The target was the type IV pilus biogenesis protein PilM from Enterobacteriaceae: MQNQLPQQARQTLAYVSALNDWRYDHPLQNGTITASQLGIPFSGHLKNQVVSNRLWVWQPAKPGLFNALLAESGHSALTGQVRGRRLFDATNTDMQVTVPDAVPDGSLVCLN

The starting binder was an antibody Fv: VH: EVQLLESGGGLVQPGGSLRLSCAASGFTNNINYMNWVRQAPGKGLEWVSSIRIRSGSTYYADSVKGRFTISRDNSKNTLYLQMNSLRAEDTAVYYCAGGKVFFFKLVWGQGTTVTVSS VL: DIQMTQSPSSLSASVGDRVTITCRSSQRFILFLNWYQQKPGKAPKLLIFVPSYLSSGVPSRFRGSGSETDFTLTISGLQPEDSATYYCQQSSRYTVTFGGGTKVEIK

Predicted complex (target, then binder):
Amino acid sequence: MQNQLPQQARQTLAYVSALNDWRYDHPLQNGTITASQLGIPFSGHLKNQVVSNRLWVWQPAKPGLFNALLAESGHSALTGQVRGRRLFDATNTDMQVTVPDAVPDGSLVCLN
Amino acid sequence: EVQLLESGGGLVQPGGSLRLSCAASGFTNNINYMNWVRQAPGKGLEWVSSIRIRSGSTYYADSVKGRFTISRDNSKNTLYLQMNSLRAEDTAVYYCAGGKVFFFKLVWGQGTTVTVSS
Amino acid sequence: DIQMTQSPSSLSASVGDRVTITCRSSQRFILFLNWYQQKPGKAPKLLIFVPSYLSSGVPSRFRGSGSETDFTLTISGLQPEDSATYYCQQSSRYTVTFGGGTKVEIK
């Protein structure tokens, strides 16, 4: 019953939520929000970058995590997996979005 | 480090009013949220109200909305809870709690006791 | 508002036992689910946040888990100092709800 995927998905969504809460008080056009600034010790594999006032969150993909994120968000999260610096959705359709240079190929990405 | 000290508790009749204070001291520049939480005798914890320091946005539990007002003064080192139209069920120890993140790793005061009784 | 139903309301167990406390939310999609320990006359202490990260200094015998609406706090190898009341707590868009509490007593 202790499935790690739903738990990791919730932690990812909580990370996005905490970042947006921080951004409400701290306008940032470009940069990375550090764990010290955020004040919550999320797992080190969760990464973020703000590019032109848009939040990018990513982590290494693993089997089932993409679907867990969709389920835990009520299918409201914009998520994709990186292939060739482009995002592909759960149906393997090119989302026509190029990720920032810092995002590794194969990463699972949440857009905001 | 931050220290919080509540005051202003006491005995009050139903329908009365009381103002609680929470004085903050130490390194308070990392406090982004301040909260009031209460605990009736022998009962569990109940969130009362919160304020977001930078924006001044305020939030209330349904049980106190319209009767209680959270605020802070211009010094930003003192938090208030104005309690009006008090009822017997408002009898509790009232804690002030604050932190950098909403309801995470809060610094808590020692509490101040409010008794609403004829 | 979101209701958090916690069970059991009390339990009694021996040192070394494994105990489980459950918390059920009236709504799905709870992102910030925390567990607190409170001893008599003291302010609550955060044990677990979101919903399985241990707070600094909390022993590894404490474990949080859950998904959707059902969350658990497990203590593996109960110790005398774990005698306390435990609360689950959610925060969602600046509203906060605590569970009713579970009093853990050592036999």
């Amino acid at each position: 019953m202790q499935n790690q995927l739903p738990q990791q998905a919730r932690q990812t969504l909580a990370y996005v939520s905490a970042l947006n809460d921080w951004r409400y008080d701290h306008p940032l056009q470009n940069g990375t929000i550090t764990a010290s600034q955020l004040g919550i010790p999320f797992s080190g594999h969760l990464k973020n970058q703000v590019v032109s006032n848009r939040l990018w969150v990513w982590q290494p993909a693993k089997p089932g995590l993409f679907n867990a994120l969709l389920a835990e968000s009520g299918h409201s999260a914009l998520t994709g997996q990186v292939r060739g610096r482009r995002l592909f959705d759960a149906t393997n359709t090119d989302m026509q979005v190029t990720v920032p240079d810092a995002v590794p190929d194969g990463s699972l990405v949440c857009l905001n | 480090e931050v220290q919080l000290l509540e005051s202003g508790g006491g005995l009050v009749q139903p329908g009365g009013s009381l103002r609680l204070s929470c004085a903050a001291s130490g390194f308070t520049n990392n406090i982004n949220y301040m909260n009031w939480v209460r605990q009736a005798p022998g009962k569990g914890l109940e969130w009362v109200s919160s304020i977001r320091i930078r924006s001044g946005s305020t939030y209330y539990a349904d049980s106190v909305k319209g009767r209680f007002t959270i605020s802070r003064d211009n010094s930003k080192n003192t938090l208030y809870l104005q309690m009006n139209s008090l009822r017997a069920e408002d009898t509790a120890v009232y804690y002030c709690a604050g932190g950098k993140v909403f309801f995470f790793k809060l610094v808590w005061g020692q509490g101040t006791t409010v008794t609403v009784s004829s | 508002d979101i209701q958090m139903t916690q069970s059991p309301s009390s339990l009694s167990a021996s040192v070394g036992d494994r105990v489980t406390i459950t918390c059920r939310s009236s709504q799905r999609f709870i992102l910030f689910l925390n567990w607190y320990q409170q001893k008599p006359g003291k302010a609550p202490k955060l044990l677990i946040f979101v919903p399985s990260y241990l707070s600094s200094g909390v022993p590894s015998r404490f474990r949080g888990s859950g998904s959707e609406t059902d969350f658990t706090l497990t203590i593996s190898g109960l110790q005398p100092e774990d005698s306390a009341t435990y609360y689950c707590q959610q925060s969602s868009r600046y509203t906060v709800t605590f569970g009713g509490g579970t009093k853990v007593e050592i036999k």

The site ran along a PilM helix, from Gln7, Arg10 and Gln11 to the acidic Asp21 and Asp25, and took in a loop bearing Ile40, Pro41 and Phe42 and a patch around Glu72. Binder residues are marked heavy or light, and unmarked numbered residues belong to the target. Numbering is sequential along each chain and follows no antibody scheme. Every statement about binding was inferred from predicted structures, and nothing was measured.

The first variant changed heavy serine 57 to aspartate, at a CDR-H2 position with no steady target contact. Its predicted grip was tighter than before. The aspartate only grazed Tyr24, but heavy Asn32 gained a hydrogen bond to Asp25 and light Phe29 engaged Arg10, so the benefit may have been indirect. This variant became the parent sequence, the basis for further replacements and comparisons.

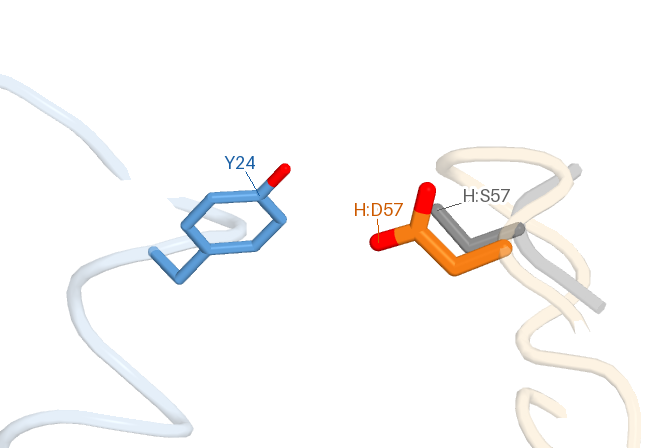
Heavy serine 57 to aspartate near Tyr24, with the old side chain gray, the new one orange and the target blue. Each close-up shows one of several predicted models, with close polar atoms joined by dashes; a bond that most other predictions lack is treated as absent in the text.

Light valine 50 to asparagine replaced a CDR-L2 residue that lay against Gln11 and hydrogen-bonded to it through the backbone. The binder was now predicted to bind far less readily. Asparagine scarcely reached Gln11, the pose shifted, and contacts were lost on both chains. The position probably needed nonpolar packing.

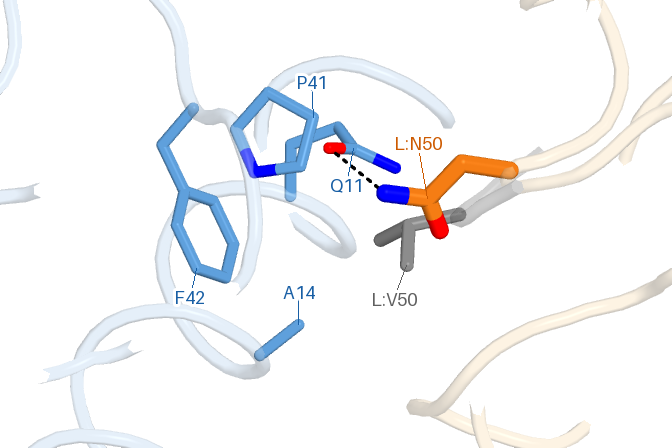
Light valine 50 to asparagine, with Gln11, Ala14, Pro41 and Phe42.

Heavy arginine 54 to tyrosine removed a CDR-H2 side chain that rested on Asp25 and hydrogen-bonded to its backbone. The computed verdict was far worse. No reliable pose emerged, though losing a positive charge beside an acidic residue was a plausible cause.

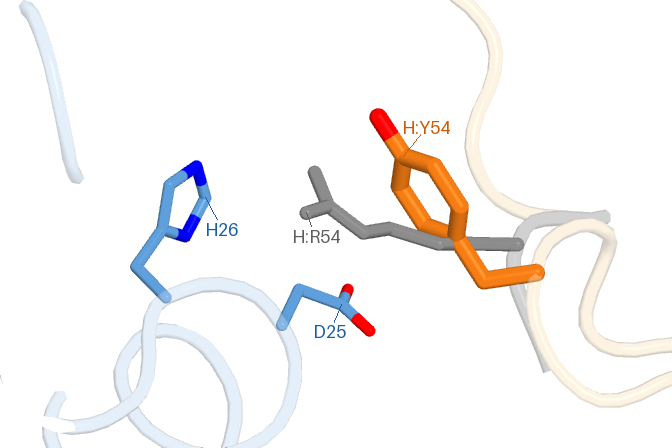
Heavy arginine 54 to tyrosine, laid onto the parent pose beside Asp25 and His26.

Light serine 52 to lysine altered a CDR-L2 residue that hydrogen-bonded to Gln7 and Gln11. Taken alone, this variant was expected to bind far less tightly than the parent sequence. It could not be placed with confidence. Perhaps a long, charged chain could not fit where a small hydroxyl had linked the glutamines.

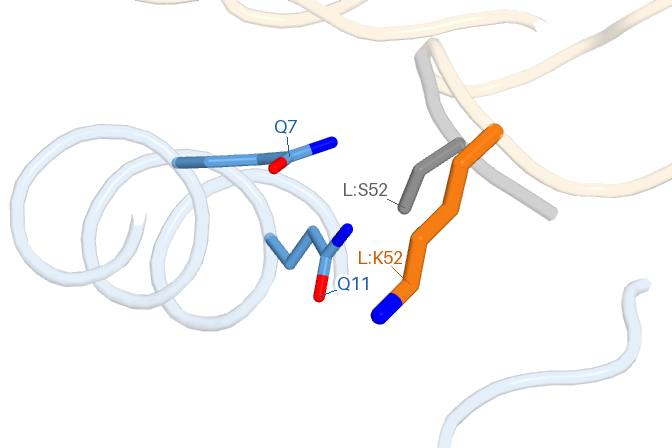
Light serine 52 to lysine, with Gln7 and Gln11.

Heavy aspartate 57 to methionine revisited the residue that grazed Tyr24. Modelled binding was far weaker than that of the parent sequence. With the pose uncertain, contacts could not explain the loss, although the position seemed to prefer short, polar side chains.

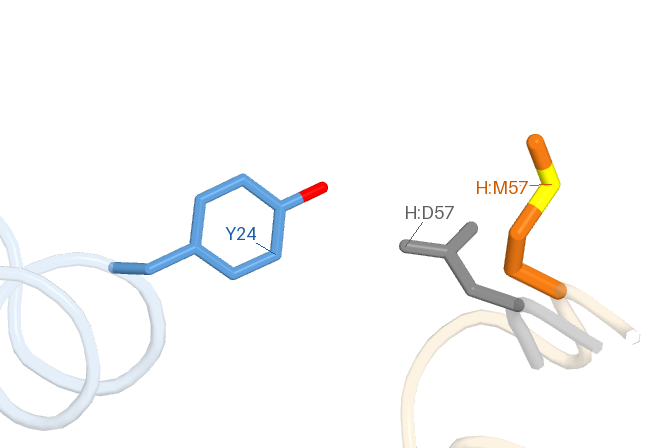
Heavy aspartate 57 to methionine, laid onto the parent pose near Tyr24.

Heavy tyrosine 33 to arginine exchanged a CDR-H1 residue that hydrogen-bonded to Asp21. Predicted affinity turned out much lower. Arginine formed a salt bridge with Asp21, and some contacts appeared elsewhere, but heavy Asn32 lost Asp25, heavy Arg52 lost the Asp21 backbone, and heavy Val101 lost Gly39. The new charge pair apparently did not repay the disturbance around it.

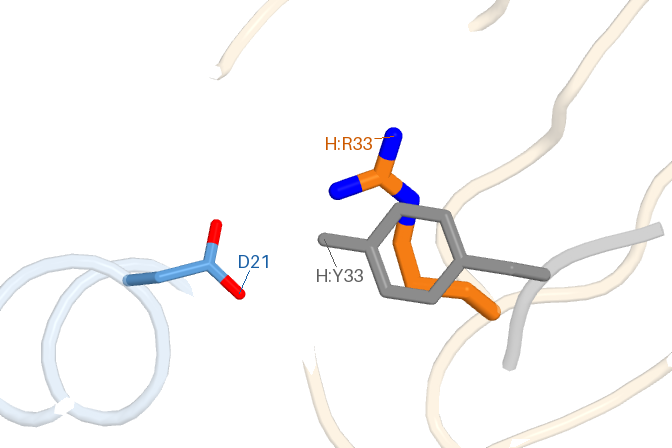
Heavy tyrosine 33 to arginine, with Asp21.

Heavy tyrosine 33 to valine put a small, nonpolar residue in place of the same Asp21 partner. The computed grip was far looser than before, and no dependable pose was found. Valine has neither the reach nor the hydroxyl of tyrosine, and both probably mattered.

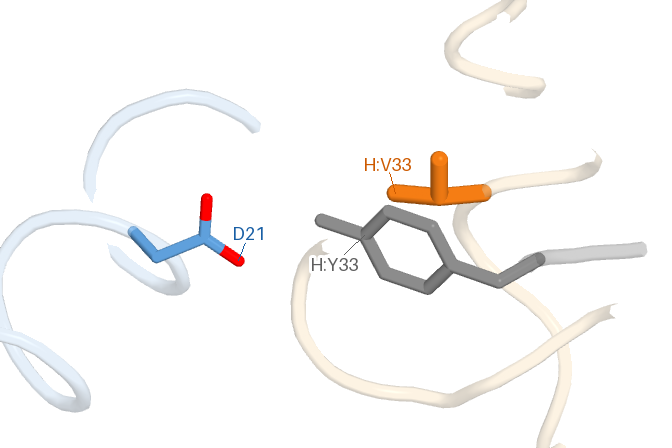
Heavy tyrosine 33 to valine, with Asp21.

Light isoleucine 30 to glutamine changed a CDR-L1 residue that only brushed Arg10 in the parent sequence. The variant was predicted to bind much less readily, and its placement was unresolved. So slight a contact did not explain this. The isoleucine may instead have supported the shape of its loop.

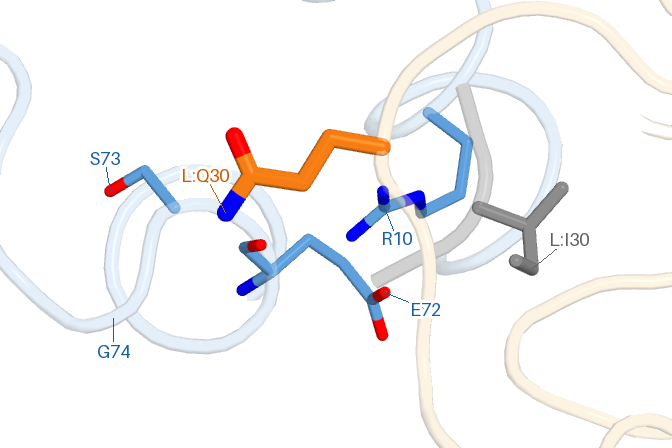
Light isoleucine 30 to glutamine, laid onto the parent pose with Arg10, Glu72, Ser73 and Gly74.

Heavy asparagine 32 to tyrosine enlarged the CDR-H1 residue that hydrogen-bonded to Asp25. The prediction was far worse. Tyrosine lay against Ser17 and Asp21 and hydrogen-bonded to the latter, but the pose moved, and heavy Arg52, heavy Lys100 and heavy Val101 all gave up contacts. The ring likely made room for itself at their expense.

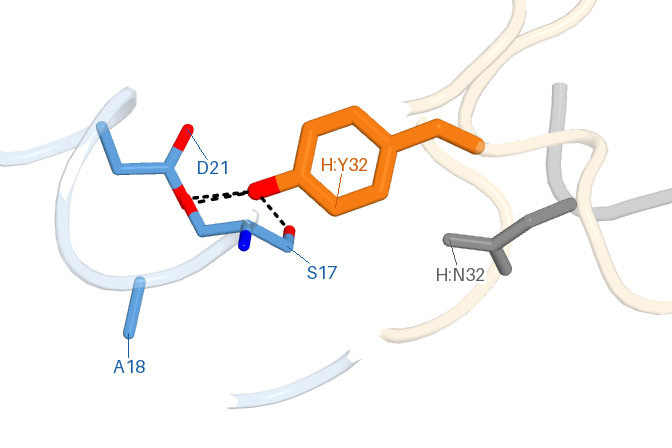
Heavy asparagine 32 to tyrosine, with the parent binder laid onto the new pose near Ser17, Ala18 and Asp21.

Heavy arginine 54 to isoleucine returned to the side chain that held Asp25 and its backbone. On its own, this replacement was expected to leave binding much weaker than in the parent sequence. Isoleucine still touched Asp25 but made no hydrogen bond, and contacts rearranged as far away as Arg10. As with tyrosine here, the missing charge was a likely cause.

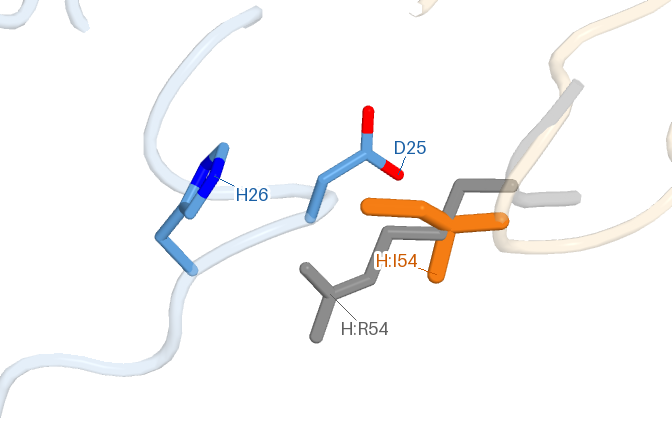
Heavy arginine 54 to isoleucine, with Asp25 and His26.

Heavy tyrosine 33 to lysine swapped the hydroxyl bonded to Asp21 for a flexible amine. Predicted binding was weaker than that of the parent sequence. Lysine made no lasting target contact, and although heavy Val101 and heavy Phe102 reached Asp21, the same neighboring contacts were lost as with arginine. Together, the replacements here suggested a need for a rigid ring presenting a hydrogen-bond donor.

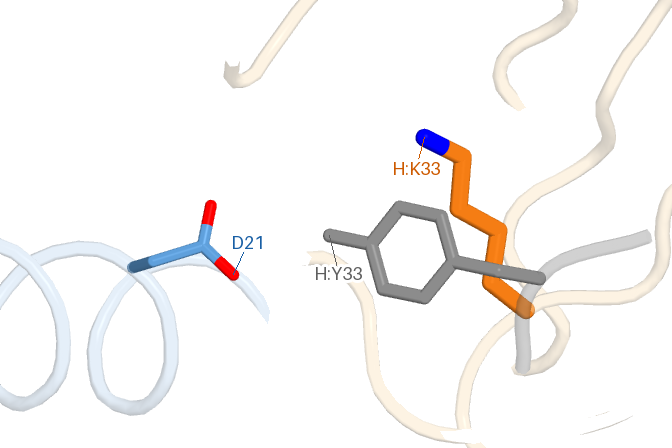
Heavy tyrosine 33 to lysine, with Asp21.

Light valine 50 to aspartate placed a charge where valine had leaned on Gln11. Computed affinity came out far lower, with no trustworthy pose. Like asparagine, aspartate is costly to take out of water, which may explain why neither suited this position.

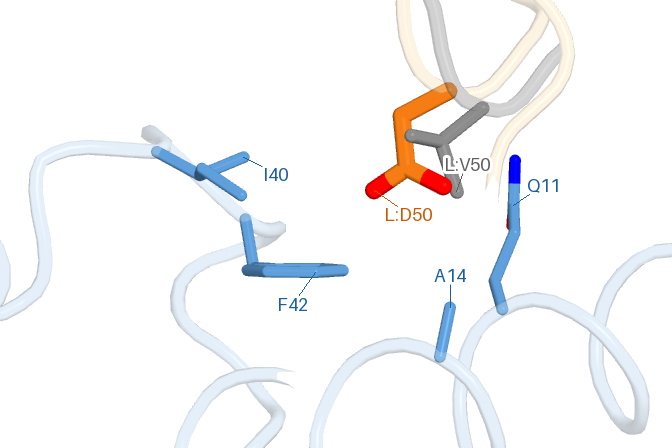
Light valine 50 to aspartate, laid onto the parent pose with Gln11, Ala14, Ile40 and Phe42.

Heavy arginine 54 to lysine exchanged one basic residue for another against Asp25. The predicted grip was about as tight as before, and the parent sequence kept its arginine. Lysine stayed against Asp25 without the backbone hydrogen bond, and heavy Asn32 also lost its bond to Asp25. Set beside tyrosine and isoleucine, this implied that positive charge mattered more than those bonds.

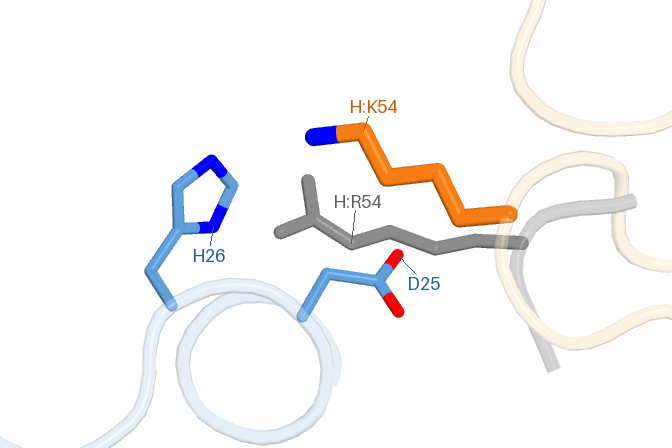
Heavy arginine 54 to lysine, with Asp25 and His26.

Light phenylalanine 49 to tyrosine added a hydroxyl to a framework ring that lay on Ile40 and Pro41. The binder was now predicted to bind more readily. The ring kept its packing and gained a hydrogen bond to the Pro41 backbone, which apparently outweighed the loss of contact between light Phe29 and Arg10. This variant became the parent sequence.

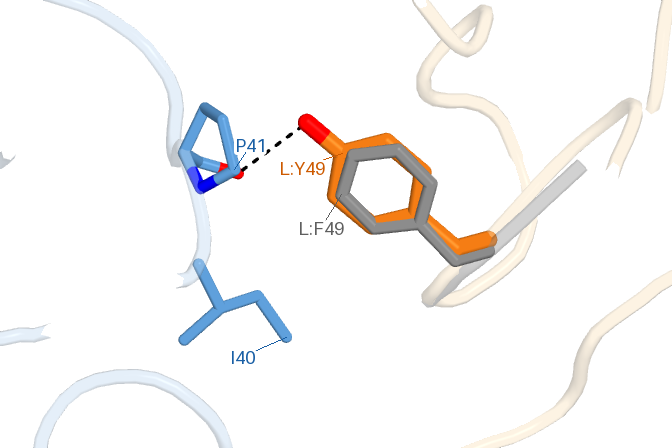
Light phenylalanine 49 to tyrosine, with Ile40 and Pro41.

Light proline 51 to glutamate replaced a CDR-L2 residue nestled against Gln7 and Gln11. The computed verdict was better, and the replacement was kept. Glutamate touched and hydrogen-bonded to Gln7 and formed a salt bridge with Arg10. Light Val50 also reached Phe42, while some other light-chain contacts were lost. Pairing an acid with the basic Arg10 probably drove the gain.

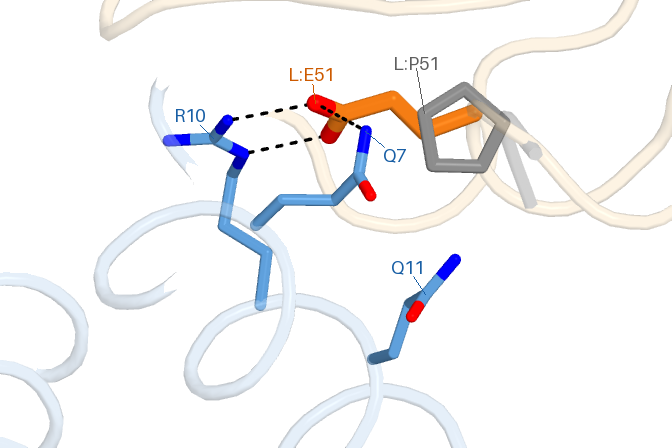
Light proline 51 to glutamate, with Gln7, Arg10 and Gln11.

The best design overall carried heavy Asp57, light Tyr49 and light Glu51, had a confidently modelled interface, and was predicted to bind far better than the start: VH: EVQLLESGGGLVQPGGSLRLSCAASGFTNNINYMNWVRQAPGKGLEWVSSIRIRSGDTYYADSVKGRFTISRDNSKNTLYLQMNSLRAEDTAVYYCAGGKVFFFKLVWGQGTTVTVSS VL: DIQMTQSPSSLSASVGDRVTITCRSSQRFILFLNWYQQKPGKAPKLLIYVESYLSSGVPSRFRGSGSETDFTLTISGLQPEDSATYYCQQSSRYTVTFGGGTKVEIK

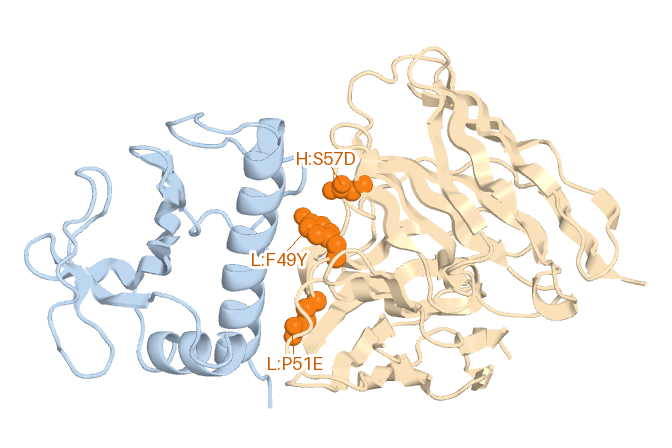
The final complex, with the target pale blue, the binder pale orange and the side chains that differ from the start as orange spheres.

Against PilM, the predictions favored matching the charge at each end of the helical site. Asp21 and Asp25 were met by heavy Arg52, a basic residue at heavy 54, and hydrogen bonds from heavy Asn32, heavy Tyr33 and light Tyr94. Around Gln7, Arg10 and Gln11, the preferred residues were an acid at light 51, a small hydroxyl at light 52 and a nonpolar valine at light 50. The Ile40 loop was covered by heavy Val101, heavy Phe104, light Tyr53 and light Tyr49, whose hydroxyl could also reach the target backbone. At the margins, aspartate was favored at heavy 57 and isoleucine at light 30.

The predictions argued against uncharged replacements at heavy 54, polar ones at light 30 or light 50, larger side chains at heavy 32, heavy 57 or light 52, and giving up heavy Tyr33, even for a salt bridge.